# Mutating a minibinder against a thioredoxin domain-containing protein

The target, a thioredoxin domain-containing protein from Pseudomonadota: MKRRHFLAAAGVAALVPFHAMAAEFVEYEPGVIEAALNDGKTVFVDYSATWCGTCKRQERVINALRSADPTYDSAMTFVKVDWDTYKTHEVAVFRDIPRRSTLIVLRGEEELGRVVAGTSESQIKALMDKGL

The starting minibinder, 87 residues long: MSLVERLSAEAVELFMRLARAALARDGSESYLDKAFERSRDYAFDELMRKLDANGIEDADLHWALFKRFHRRTKRRFEAHVRELEAQ

The site lay mostly on target loops. One side was basic, with R57, K87, R99 and R100, and also included W51 and T54. A largely nonpolar patch comprised P98, A117 and the strand residues V115 and V116, bordered by D96 and R114. Beyond it ran a polar stretch, from T119 and S120 to the helical S122 and Q123. The binder met this surface with helices 2 and 3 and the loop between them.

Every structure and outcome here reflects a computer prediction of the interface, and none was measured in a laboratory. Each mutant was compared with its parent, the best design up to that point.

## D41→Q

The D41→Q mutant was a far poorer predicted binder. In the parent, this helix 2 aspartate lay against target R99 and R100, forming a salt bridge with R100. Glutamine remained polar but lacked the charge, which may explain why the mutant could not be placed reliably on the target.

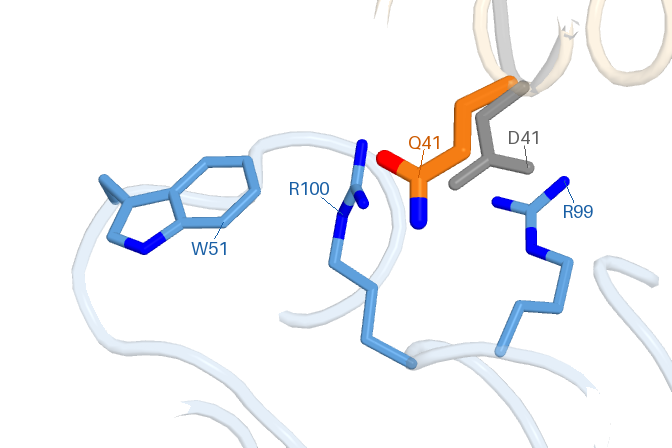
D41→Q laid onto the parent's pose, with the old side chain gray, the new one orange and target W51, R99 and R100 blue. Here and below, any dashes link polar atoms that lie close in one sampled model; the text counts only contacts that most of the models share.

## F44→Q

F44→Q also gave a much poorer predicted binder. The phenylalanine, on helix 2, had covered target A117, and without it no dependable binding mode emerged. A polar amide was probably a weak substitute for a ring resting on a methyl group.

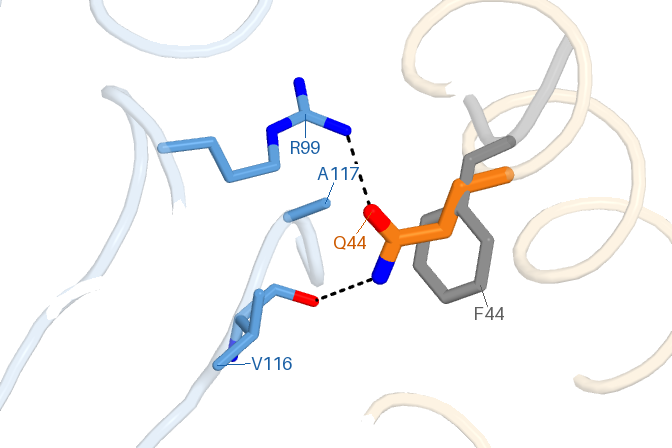
F44→Q beside target R99, V116 and A117.

## W63→Y

W63→Y left predicted binding about the same and was not kept. From helix 3, tryptophan had spanned target D96, P98, R114 and V116. Tyrosine retained the packing against R114 and V116 and added a hydrogen bond to R114, perhaps offsetting its smaller ring.

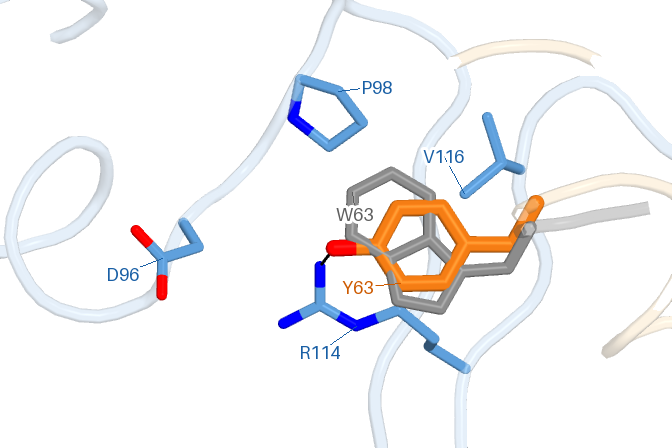
W63→Y with target D96, P98, R114 and V116.

## R40→L

With R40→L, the design became a far poorer predicted binder. This helix 2 arginine had only grazed target P98 and R99, yet the leucine mutant had no trustworthy placement. Such light contact did not explain so large a loss.

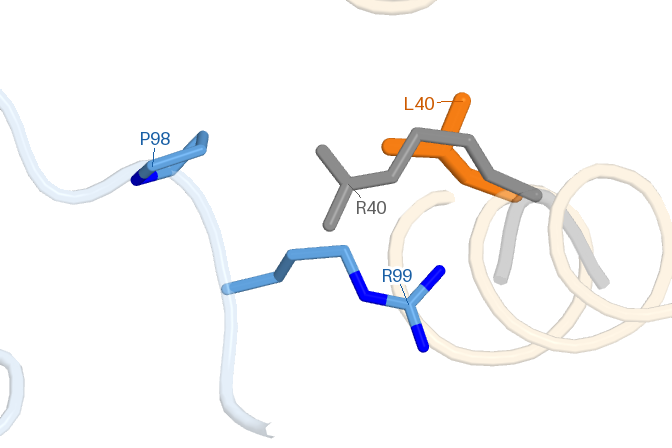
R40→L near target P98 and R99.

## R40→K

The R40→K mutant was likewise a much poorer predicted binder, and its position on the target was uncertain. Lysine preserved the positive charge, so charge alone seemed insufficient. Arginine's reach or its guanidinium group may have mattered, possibly within the binder itself.

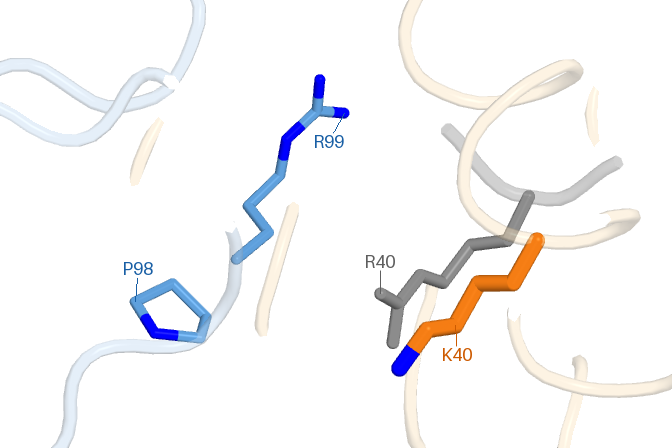
R40→K near target P98 and R99.

## D52→I

D52→I produced a better predicted binder, which became the parent. The helix 2 aspartate had hardly reached target T119 and S120, whereas isoleucine rested against S120. Binder E57 gained a hydrogen bond to S120, binder A59 shifted its packing from target Q123 to V115, and binder R49 no longer lay near the like-charged target R57. Isoleucine costs less to remove from water than aspartate, which may have let this end of the interface settle.

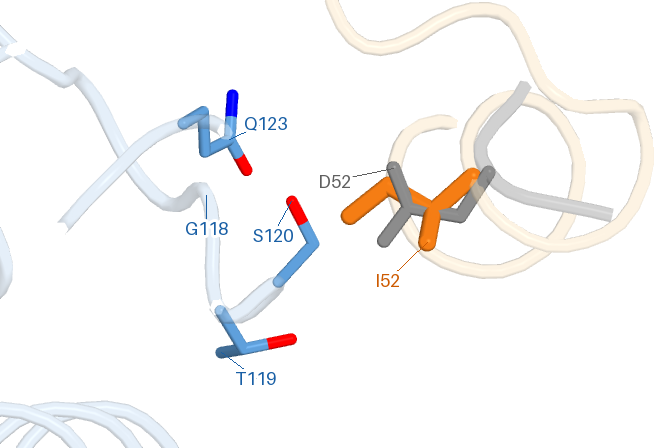
D52→I with target G118, T119, S120 and Q123.

## D41→W

A far poorer predicted binder resulted from D41→W. The salt bridge to target R100 was no longer possible, and no convincing complex was obtained. The bulky indole may have crowded target R99 and R100, although the glutamine mutant suggested that losing the charge was enough.

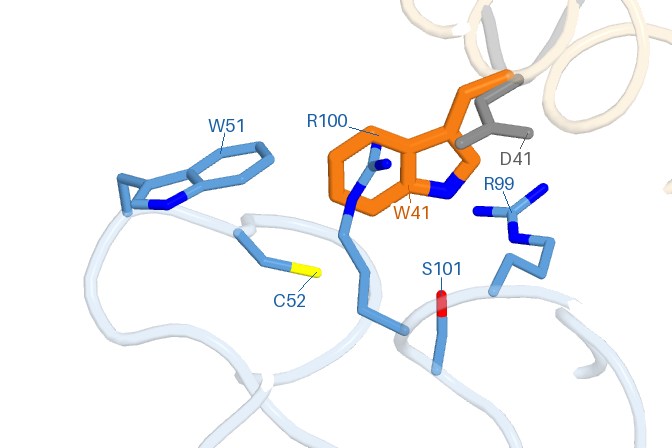
D41→W laid onto the parent's pose, among target W51, C52, R99, R100 and S101.

## E57→N

The E57→N mutant was a poorer predicted binder. In the binder's loop, glutamate had hydrogen-bonded to target S120 and S122 and made a backbone hydrogen bond with Q123. The shorter, neutral asparagine kept only the backbone bond, so either lost reach or lost charge could have been responsible.

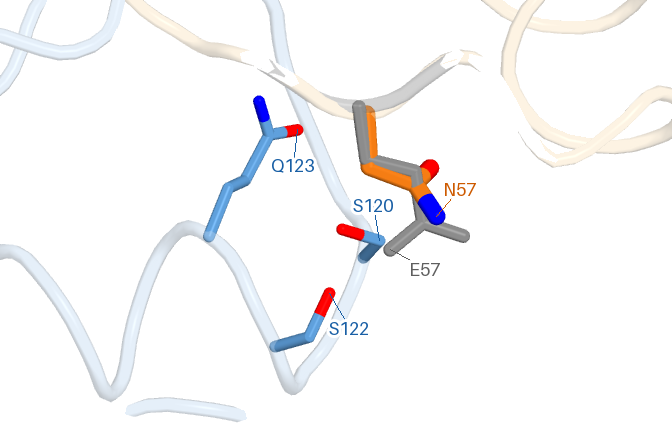
E57→N beside target S120, S122 and Q123.

## W63→N

W63→N made a much poorer predicted binder. Asparagine hydrogen-bonded to the backbone of target R114 and V116 but gave up tryptophan's broad packing. Binder A59 also left target V115, although binder E37 gained a salt bridge with target K87. Since tyrosine had been tolerated, this patch appeared to need a large ring more than extra hydrogen bonds.

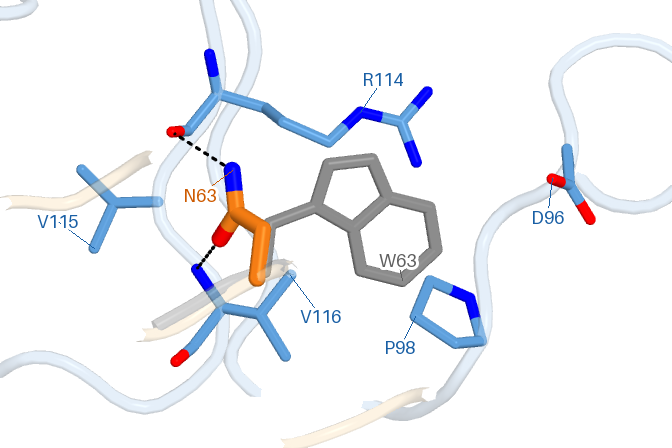
W63→N with target D96, P98, R114, V115 and V116.

## D45→F

The D45→F mutation yielded a far poorer predicted binder. From helix 2, aspartate had made a hydrogen bond to target T54 and a salt bridge with R99. Phenylalanine could supply neither, and its bulk probably suited this polar spot badly. The mutant's binding mode remained unresolved.

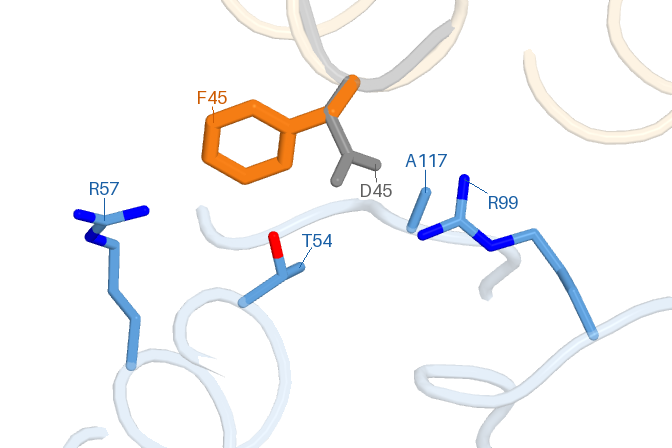
D45→F laid onto the parent's pose, near target T54, R57, R99 and A117.

## M48→V

The M48→V mutant was a better predicted binder and was carried forward. Both side chains sat against target A117 from helix 2, and the only other change, binder R49 returning near target R57, looked unfavorable. The contacts therefore did not explain the gain. Compact valine may have covered the alanine with less conformational freedom to lose.

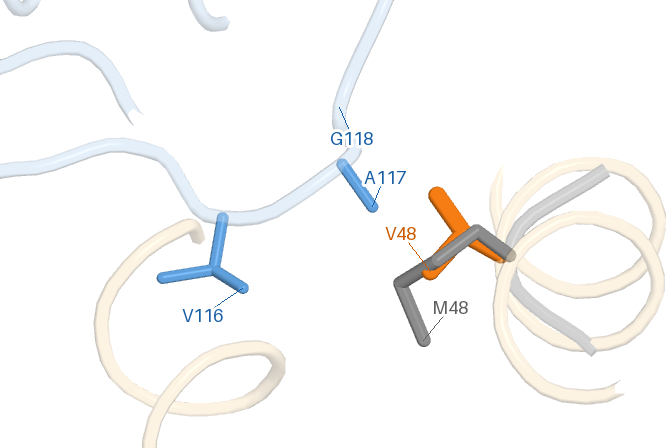
M48→V beside target V116, A117 and G118.

## D58→K

D58→K gave a poorer predicted binder. Aspartate and lysine alike only brushed target Q123, so the contacts offered no explanation. Reversing the charge may have disturbed the binder's loop or the start of helix 3.

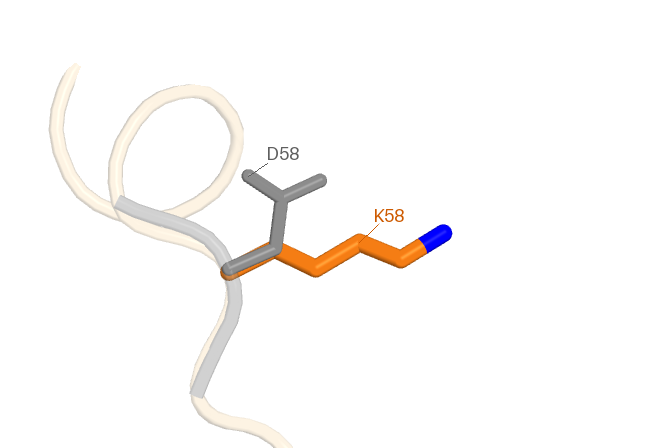
D58→K, with no target residue near enough to be drawn.

## E57→D

The E57→D mutant was neither a better nor a poorer predicted binder, and glutamate stayed. Aspartate lost the hydrogen bonds to target S120 and S122 but kept the backbone bond with Q123 and nestled against that residue. Binder R49 also moved away from target R57. Because asparagine had lost the same bonds and fared worse, negative charge seemed more important here than reaching the serines.

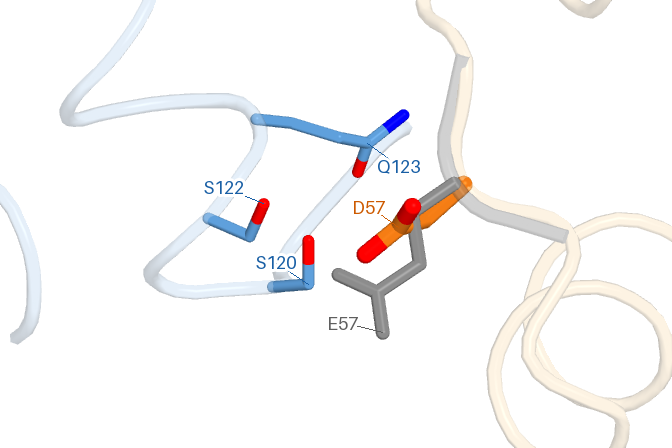
E57→D beside target S120, S122 and Q123.

## D41→L

Introducing D41→L made a far poorer predicted binder, with no reliable fit to the target. Leucine was closer to aspartate in shape but could not pair with target R100. Amide, aromatic and aliphatic replacements had now fared alike, pointing to a need for the carboxylate.

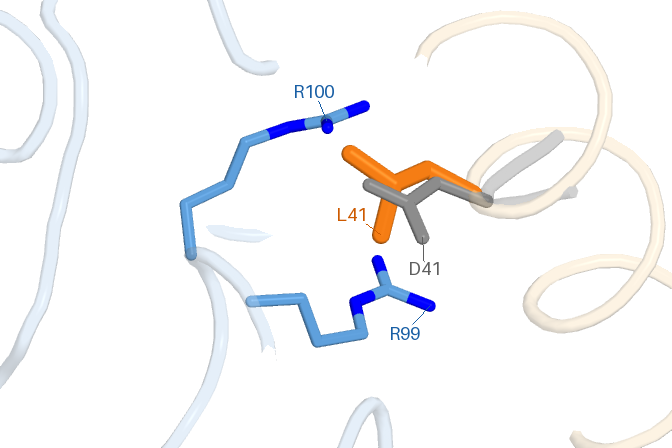
D41→L laid onto the parent's pose, next to target R99 and R100.

## Y42→D

Y42→D gave a better predicted binder, which replaced the parent. The helix 2 tyrosine had made no consistent target contact, whereas aspartate formed a salt bridge with target R100. Binder R38 also came to rest on target W51. Another acid beside binder D41 and D45 plausibly matched the basic loop more fully.

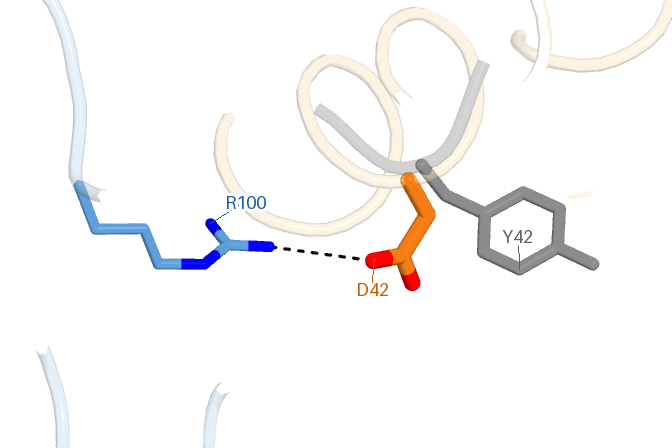
Y42→D with target R100.

## V48→D

The V48→D mutant was a much poorer predicted binder. Aspartate still touched target A117, but binder D41 lost a backbone hydrogen bond with target R99, and binder A59 lost contact with target V115. Unlike methionine or valine, aspartate put a charge against the nonpolar patch, which probably unsettled the wider interface.

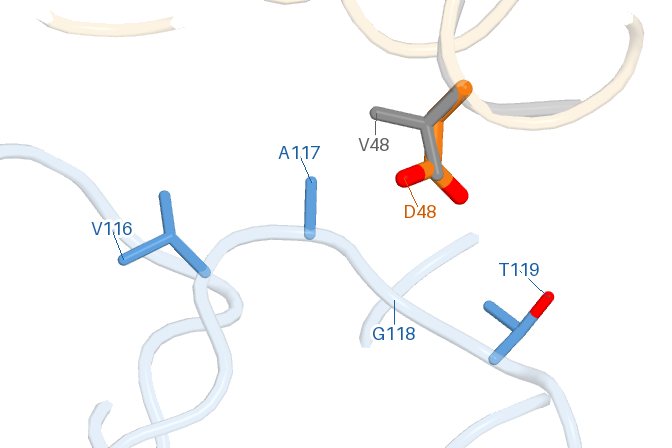
V48→D near target V116, A117, G118 and T119.

## W63→Y in a different parent

Repeated in the current parent, W63→Y again gave a comparable predicted binder, and tryptophan was retained. Tyrosine lost the contact with target P98, still lay against R114 and V116, and hydrogen-bonded to R114. The backbone hydrogen bond between binder D41 and target R99 disappeared with no evident net cost.

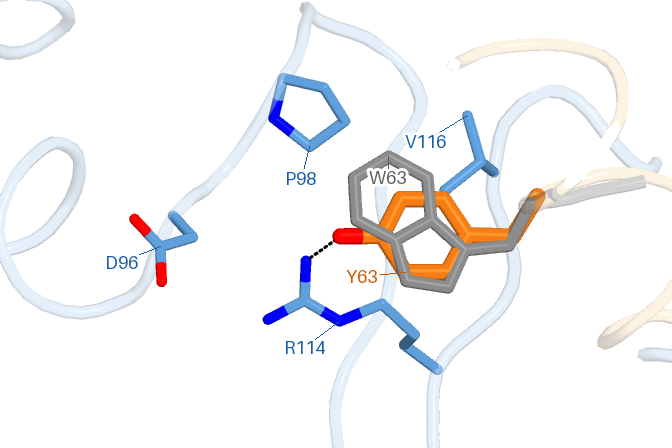
W63→Y with target D96, P98, R114 and V116.

## The final design and what the target favors

The best design combined D52→I, M48→V and Y42→D. It was a far better predicted binder than the start, and its interface was modelled with confidence.

Its sequence: MSLVERLSAEAVELFMRLARAALARDGSESYLDKAFERSRDDAFDELVRKLIANGIEDADLHWALFKRFHRRTKRRFEAHVRELEAQ

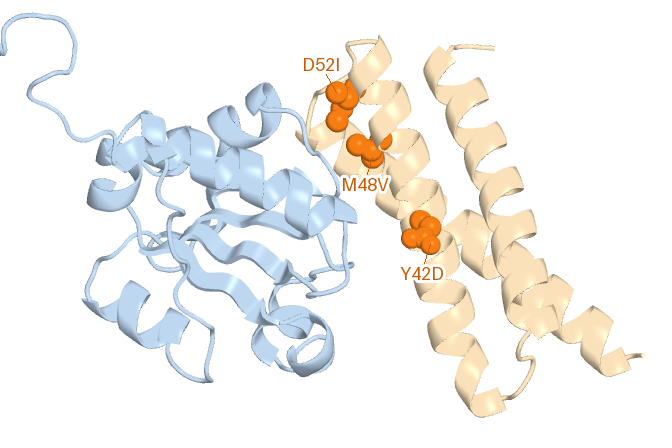
The final complex, with the target pale blue, the binder pale orange and the side chains that differ from the start as orange spheres.

The predictions favored aspartates at binder positions 41, 42 and 45, facing target R99 and R100. Further along helix 2 they favored nonpolar side chains, with F44 and V48 over target A117 and I52 against target S120. Position 63 suited an aromatic ring, tryptophan or tyrosine, across target R114 and V116, while loop position 57 accepted either acid. Binder R40 and D58 were best retained despite their scant contacts. Binder E37, H62 and F66 also met the target, but their preferences went untested.

The changes to avoid, by these predictions, were removing the acids at binder positions 41, 45 or 57, placing a polar or charged group over target A117, and trading the ring at binder position 63 for a small hydrogen-bonding side chain.